Interviewer: What chemical problem does a binder face on this acyl carrier protein from Micromonosporaceae?

Designer: The site is mostly helical, with greasy side chains next to polar ones and a glutamate. A binder must cover the former without leaving polar groups buried and unpaired. The structures and binding effects discussed here are computed, not measured.

Interviewer: The target is: MSTDLQTMVRDRIAQVLTDVTPAELDMSADLADQYGLTSLNKVLLVMSVCDESGVDVAHFTEQDVAAVRSGDDLVTALTAHQGAVA

The starting nanobody, with both chains numbered sequentially rather than by an antibody scheme, is: QVQLQESGGGLVQPGGSLRLSCAASGTISGIELLGWYRQAPGKERELVASIFNSGSGLYAESVEGRFTISRDNVKNTLYLQMNSLKPEDTAMYYCRDLLSSSWGQGTQVTVSS

The predicted pose of the binder on its target:
């Protein structure tokens, strides 16, 4: 179904983390706890995946960003916001 | 889109402080994410601080504890308070709506020992 979206998100996360390959990345893991993702780098990550997928990042509130803890969470959030496009 | 203009840069000694300002041409209360980037000579632009419309700020590891981002949605102004400045903070600083594709002229911060 959304394998292209999952692949894109996986690739962008690996780019932000620098020391993990996309293949090694555990998409279910907490990115801060497992990989040391900082809150600012999470914002950069969200912006990057929104730009690539065409999702308007203006719809991501502080609470929405906080709810994204894993790669799977980010894929879910992007899918939800794609459905909100008018 | 709102246009943003940076000011407040200058030459400062290590350990010193500067406050950067970012004046908007219009209302910023509808902009969820504003931020400050910097670009040091020979390096790529990097996001150093961002702020949600709620007022919550997020910071790069290299500046956390030293820089404070703030926004005044009444005055339509974004600020960056920079304390305990180090030579590696030397860069051109840009404020930006993080959704925008355009860049302003920036304001130069030089920290010289």
């Amino acid at each position: 179904m959304s394998t292209d979206l999952q692949t894109m998100v996986r690739d962008r996360i690996a780019q932000v983390l620098t020391d993990v390959t996309p293949a090694e990345l555990d998409m279910s893991a907490d990115l801060a706890d497992q990989y040391g993702l900082t809150s600012l780098n999470k914002v950069l990550l969200v912006m990057s995946v929104c730009d690539e997928s065409g999702v308007d990042v203006a719809h991501f509130t502080e609470q929405d960003v906080a709810a994204v803890r894993s790669g799977d969470d980010l894929v879910t959030a992007l899918t939800a916001h794609q459905g909100a496009v008018a | 889109q709102v246009q943003l203009q940076e000011s407040g840069g200058g030459l400062v000694q290590p350990g010193g402080s500067l406050r950067l300002s970012c004046a908007a041409s219009g209302t910023i209360s509808g902009i969820e994410l504003l931020g400050w980037y910097r670009q040091a000579p020979g390096k790529e632009r990097e996001l150093v601080a961002s702020i949600f419309n709620s007022g919550s700020g997020l910071y790069a590891e290299s500046v956390e504890g030293r820089f404070t981002i703030s926004r005044d949605n009444v005055k339509n102004t974004l600020y960056l308070q920079m304390n305990s400045l180090k030579p590696e903070d030397t860069a051109m600083y840009y404020c930006r709506d993080l959704l925008s594709s355009s860049w302003g002229q920036g304001t130069q911060v030089t920290v010289s020992s």

The first mutation is F52W in CDR2. The start has no reliable pose, so its Phe52 has no assignable contacts. True or false: F52W makes it a weaker binder.

Designer: False, it is predicted to bind more strongly and becomes the incumbent, the design that later variants build on and are judged against. Trp52 rests on the target's Thr61, Glu62 and Val65, probably helped by its broader ring.

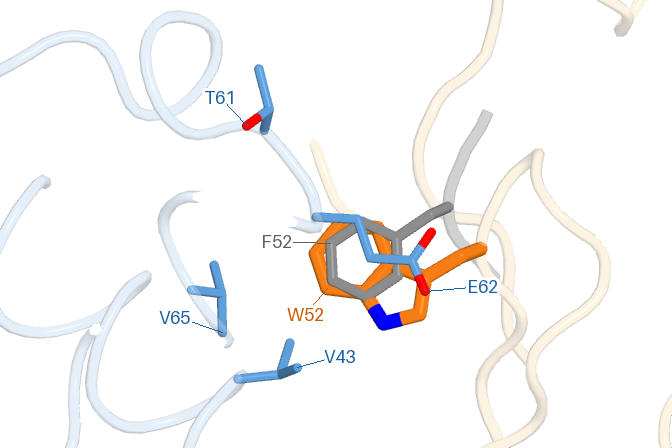
F52W near Val43, Thr61, Glu62 and Val65, with the old side chain gray, the new one orange and target residues blue. Each close-up shows one of several predicted models, with close polar atoms joined by dashes; the discussion ignores those that don't recur across predictions.

Interviewer: Take E32D+S54G+L58F. The binder's Glu32, in CDR1, hydrogen-bonds to the backbone of target Glu62, close to its like charge. In CDR2, Ser54 bonds to Glu62, and Leu58 lies against target Ser39 and Leu40. Favourable or unfavourable?

Designer: Strongly unfavourable in the prediction, with no dependable pose. Gly54 lacks the hydroxyl for that bond, but the mutations cannot be separated.

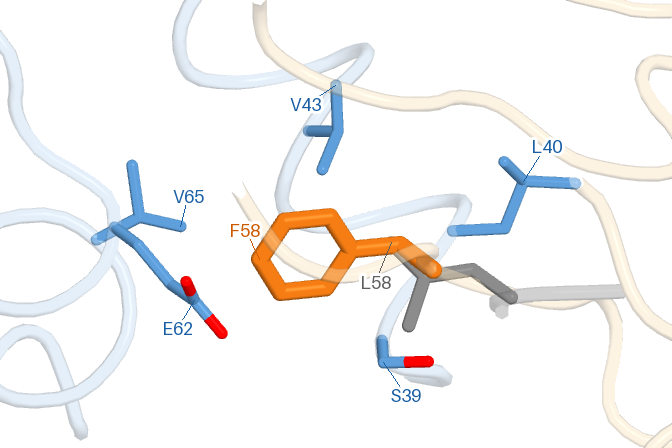
L58F near target Ser39, Leu40, Val43, Glu62 and Val65.

Interviewer: How would binding shift with L58V alone, at that Ser39 and Leu40 contact?

Designer: It would likely weaken. Val58 keeps both partners, and Glu32 is no longer close to Glu62's charge, so the contacts don't explain the loss. Perhaps the shorter side chain fits less snugly.

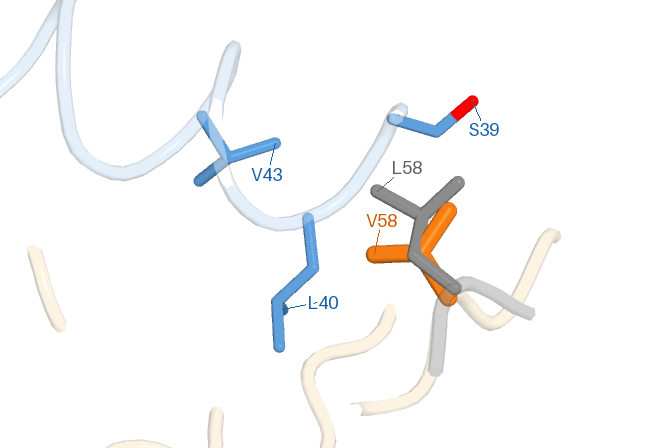
L58V near target Ser39, Leu40 and Val43.

Interviewer: The binder's Ser50 in CDR2 grazes target Leu40, and Leu98 in CDR3 sits on target Met47. True or false: S50N+L98F weakens binding.

Designer: True, and the predicted loss is large. No trustworthy pose emerges. Both replacements are bigger, so either might crowd the interface.

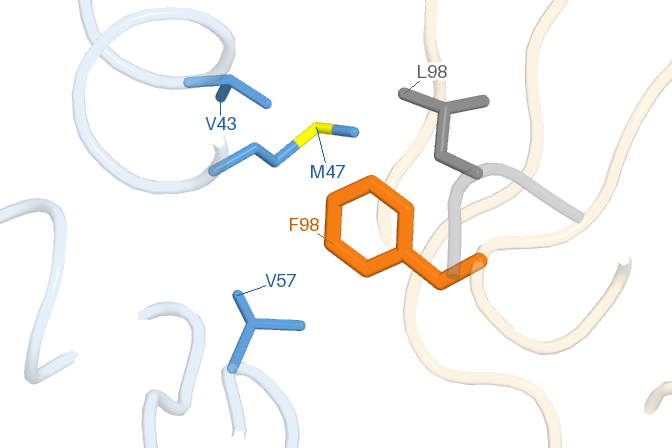
L98F, laid onto the earlier design's pose, near target Val43, Met47 and Val57.

Interviewer: E32Q+Y59F removes the acid beside target Glu62 and alters a CDR2 tyrosine that brushes Leu40. Is that favourable?

Designer: Its predicted effect is neutral, so the incumbent stays. Gln32 bonds to the backbone of target Ala58 instead, while Phe59 still brushes Leu40. Removing the like charge brings no evident gain in this pairing.

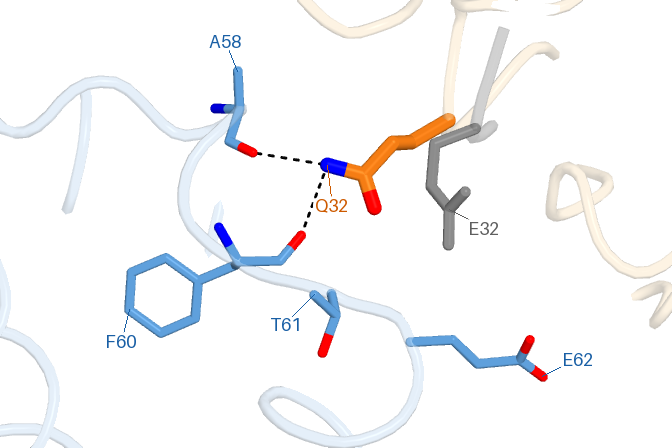
E32Q near target Ala58, Phe60, Thr61 and Glu62.

Interviewer: Ser56 in CDR2 also hydrogen-bonds to target Glu62. How would binding respond to S56I?

Designer: It would probably not shift, and Ser56 is kept. Ile56 only skims Glu62, which suggests that this bond is dispensable.

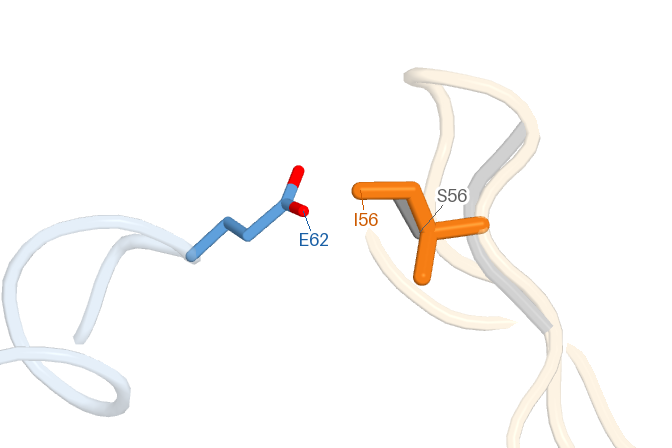
S56I near target Glu62.

Interviewer: S50D+W52F+L58Q changes the binder's contacts with Ser39 and Leu40, and the ring on Thr61, Glu62 and Val65. True or false: binding weakens.

Designer: True, as modelled, and the pose becomes uncertain. Undoing the helpful tryptophan may suffice, though a charge and an amide near greasy Leu40 could also hurt.

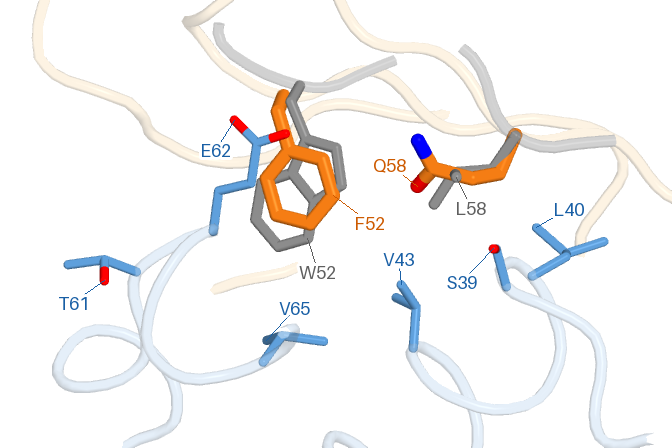
W52F+L58Q near target Ser39, Leu40, Val43, Thr61, Glu62 and Val65.

Interviewer: The binder's Leu33 in CDR1 covers target Val43, and Ser54 bonds to Glu62. State whether L33F+S54Y is favourable.

Designer: It is predicted to be very unfavourable, without a settled pose. Either ring may be too bulky for its place.

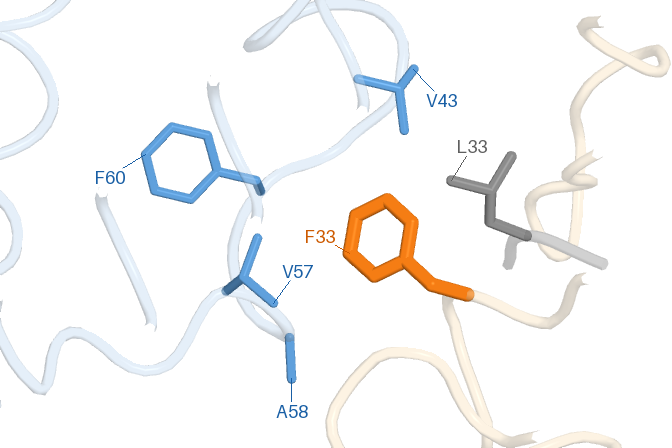
L33F near target Val43, Val57, Ala58 and Phe60.

Interviewer: What would L58F+L98F do, replacing the leucines on target Ser39, Leu40 and Met47?

Designer: Binding would likely weaken sharply, and no credible pose appears. Both positions stay hydrophobic, so I suspect shape is the trouble at one or both.

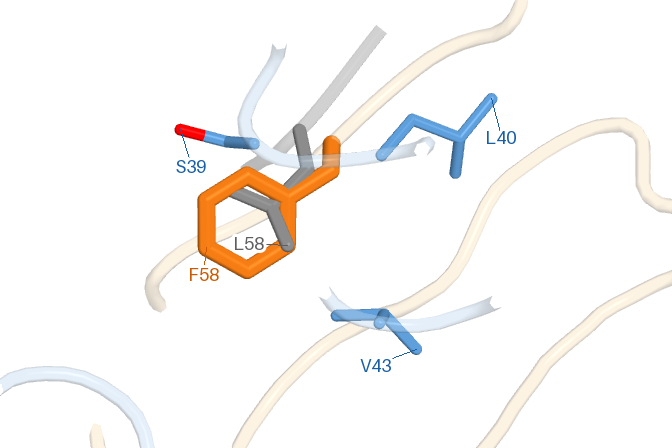
L58F near target Ser39, Leu40 and Val43.

Interviewer: E32Y+S50G+Y59K alters the binder's bond to the Glu62 backbone and its light touches on Leu40. True or false: this is a weaker binder.

Designer: True, by prediction. With no reliable pose to inspect, I cannot tell which mutation is responsible.

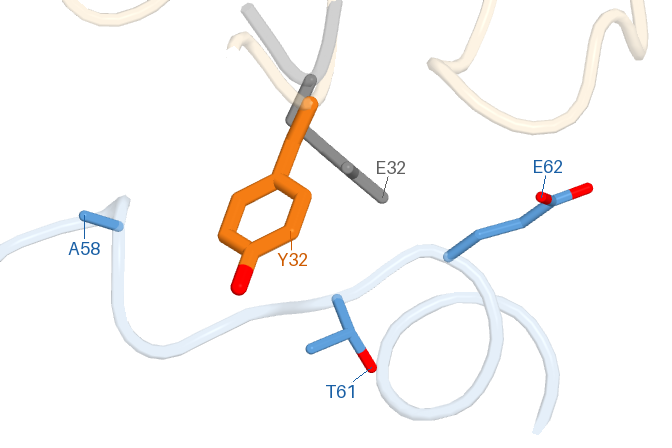
E32Y near target Ala58, Thr61 and Glu62.

Interviewer: E32K+L99F reverses the charge near target Glu62 and enlarges a CDR3 leucine lying on target Val57 and Ala58. Favourable or not?

Designer: Favourable in the model, and both carry forward. Lys32 hydrogen-bonds to the backbone of Ala58 and Phe60, while Phe99 keeps the leucine's partners. An amine suits exposed carbonyls and a ring offers more greasy surface, but neither earns the credit alone.

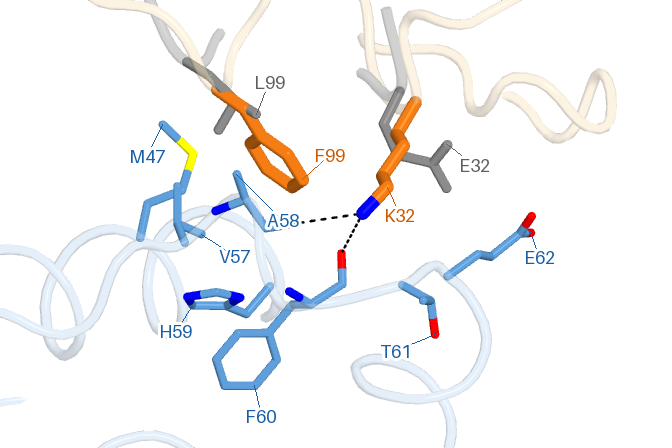
E32K+L99F near target Met47, Val57, Ala58, His59, Phe60, Thr61 and Glu62.

Interviewer: Ser101 in CDR3 has no lasting target contact. How would S101N shift binding?

Designer: It would probably strengthen, giving a new incumbent. Asn101 makes no steady contact either, but Phe99 now reaches target Met47. The effect may be indirect, through the loop's shape.

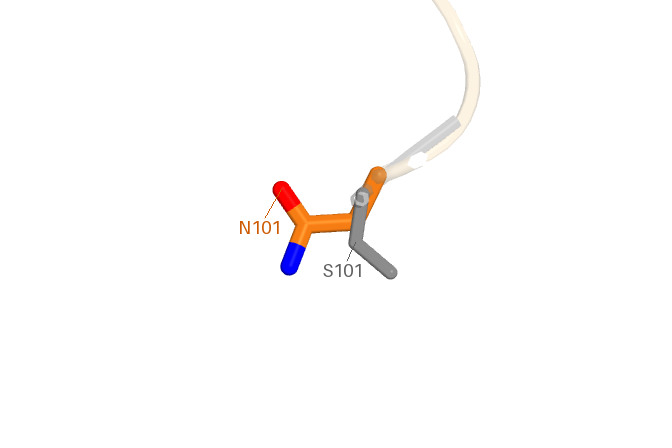
S101N, with no target residue close enough to draw.

Interviewer: True or false: W52Y, replacing the ring on target Thr61, Glu62 and Val65, weakens binding.

Designer: True, and the computed drop is steep. Tyr52 retains only Glu62, and Lys32 loses its bond to Phe60. Like the starting phenylalanine, tyrosine seems too small to span this patch.

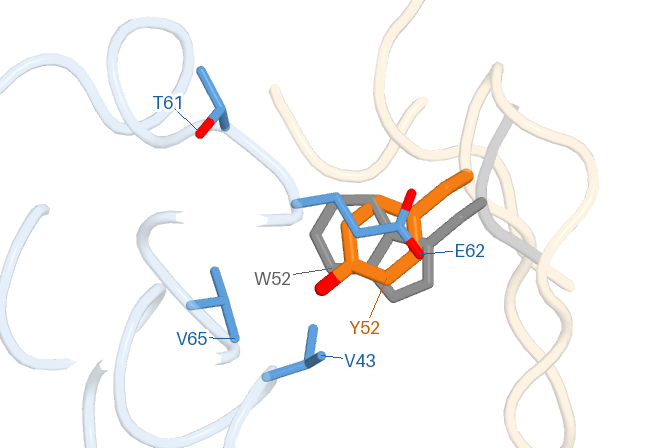
W52Y near target Val43, Thr61, Glu62 and Val65.

Interviewer: Lys32 bonds to the backbone of target Ala58 and Phe60. Is K32L favourable or unfavourable?

Designer: Highly unfavourable, the predictions say. Leu32 hardly reaches either residue. Its side chain cannot donate hydrogen bonds, which probably leaves those backbone groups unpaired.

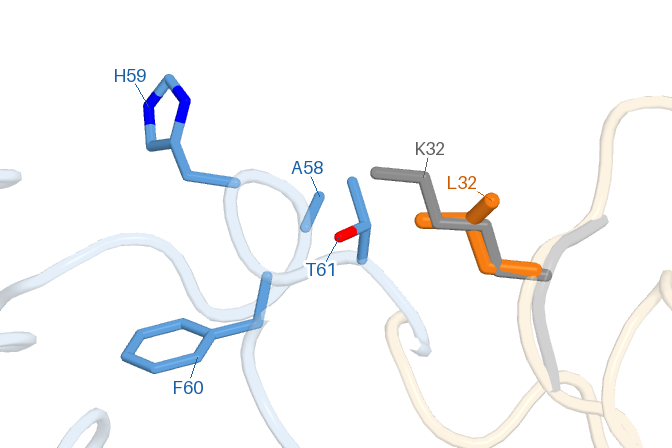
K32L near target Ala58, His59, Phe60 and Thr61.

Interviewer: Ser54 bonds to target Glu62, and Arg96 in CDR3 grazes Met47. How would binding move with S54E+R96K?

Designer: It would likely fall a long way. Neither new residue holds a contact, Ser56 loses its bond to Glu62, and Phe99 leaves Met47. Repulsion between Glu54 and Glu62 is plausible, though Lys96 may contribute.

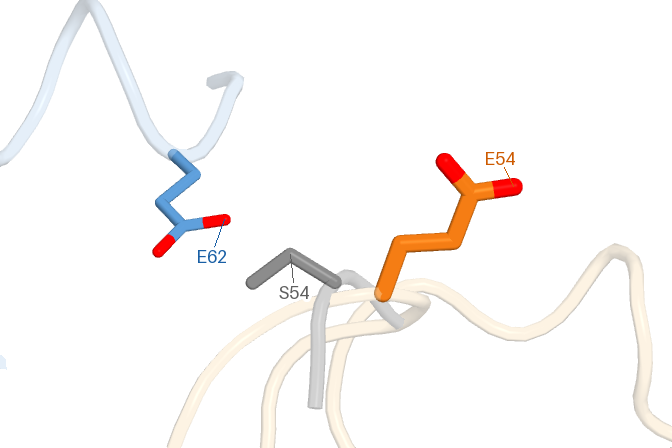
S54E near target Glu62.

Interviewer: Lys32 holds the target's backbone, Leu33 covers Val43, and Phe99 lies across Met47, Val57, Ala58 and Phe60. True or false: K32Y+L33V+F99L weakens binding.

Designer: True, with a heavy predicted loss and no convincing pose. The amine goes and two hydrophobic side chains shrink, so several causes are possible.

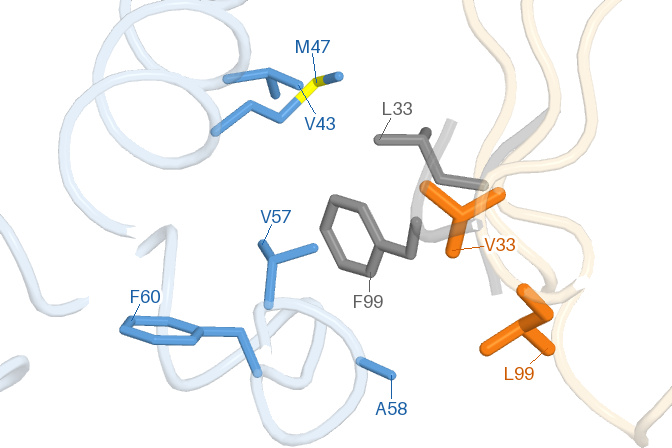
L33V+F99L, laid onto the earlier design's pose, near target Val43, Met47, Val57, Ala58 and Phe60.

Interviewer: State whether L33S alone, at the contact with target Val43, is favourable.

Designer: It is expected to be very unfavourable, and the pose is no longer dependable. A small polar serine probably cannot cover Val43 as leucine does.

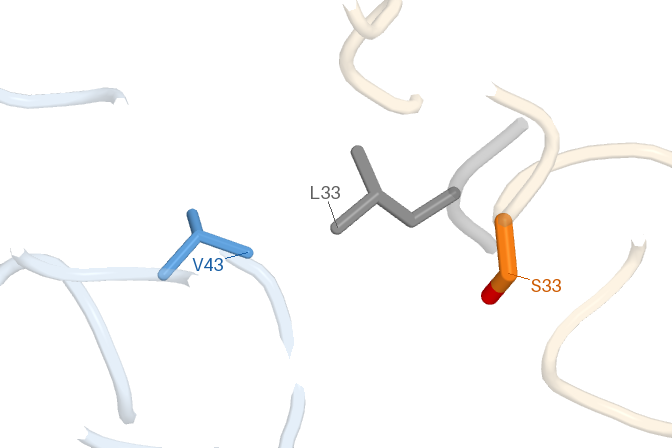
L33S, laid onto the earlier design's pose, near target Val43.

Interviewer: Leu58 rests on target Ser39 and Leu40, and Tyr59 brushes Leu40. What would L58I+Y59K do to binding?

Designer: It would probably weaken greatly. The same contacts persist, so they offer no explanation. Isoleucine branches near the backbone like the earlier valine and may fit poorly, but Lys59 could equally be at fault.

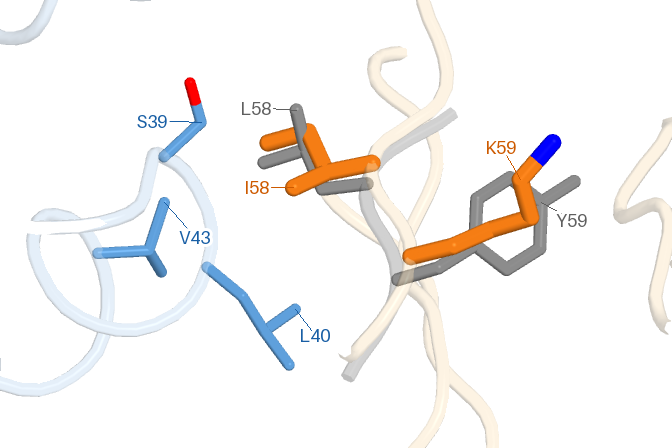
L58I+Y59K near target Ser39, Leu40 and Val43.

Interviewer: The binder's Ser29 in CDR1 and Ser100 in CDR3 have no steady contacts, while Ser56 bonds to target Glu62. True or false: S29A+S56R+S100G weakens binding.

Designer: False, predicted binding strengthens, and all three are kept. Arg56 only lightly touches Ser39 and Glu62, and Ala29 and Gly100 make no lasting contact. Charge attraction or altered loop shape might help, but the contacts don't settle it.

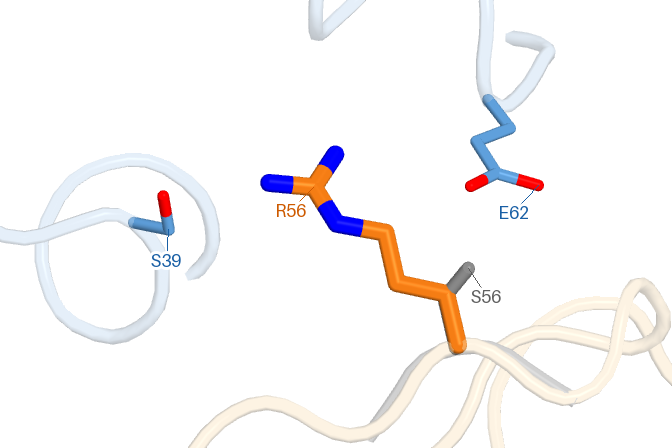
S56R near target Ser39 and Glu62.

Interviewer: Which design is best overall?

Designer: That one, carrying S29A+E32K+F52W+S56R+L99F+S100G+S101N. It has a confidently modelled interface and is predicted to bind far better than the start.

Its sequence is: QVQLQESGGGLVQPGGSLRLSCAASGTIAGIKLLGWYRQAPGKERELVASIWNSGRGLYAESVEGRFTISRDNVKNTLYLQMNSLKPEDTAMYYCRDLFGNSWGQGTQVTVSS

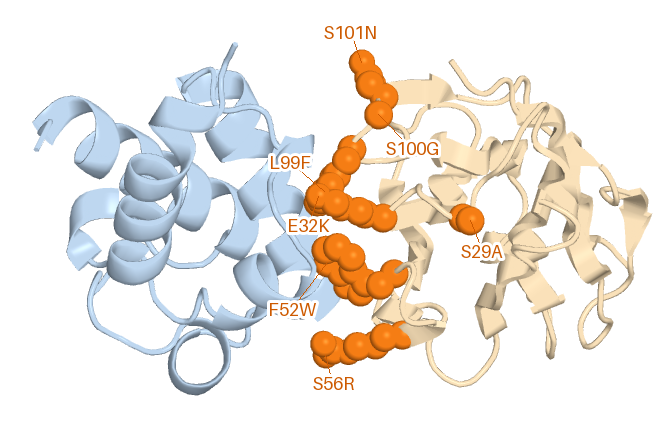
The final complex, with the target pale blue, the binder pale orange and side chains that differ from the start as orange spheres.

Interviewer: So what does this target want from a binder?

Designer: The predictions favor well-fitted hydrophobic cover: Trp52 over the target's Thr61, Glu62 and Val65, Leu33 on Val43, Leu58 on Ser39 and Leu40, Leu98 on Met47, and Phe99 across Met47, Val57 and Ala58. From the framework, Leu47 meets target Leu40 and Leu44, and Glu61 meets Thr38, though neither is varied here.

They also favor hydrogen-bond donors, with Lys32 facing the backbone of Ala58 and Phe60, and Ser54 facing Glu62. Position 56 is more tolerant, and Asn101 seems to help indirectly.

The clearest things to avoid are a smaller ring at binder position 52, leucine at 32, serine at 33 and valine at 58. Phenylalanine at 33, 58 or 98 and an acid at 54 also look risky, though that evidence comes only from combined mutations.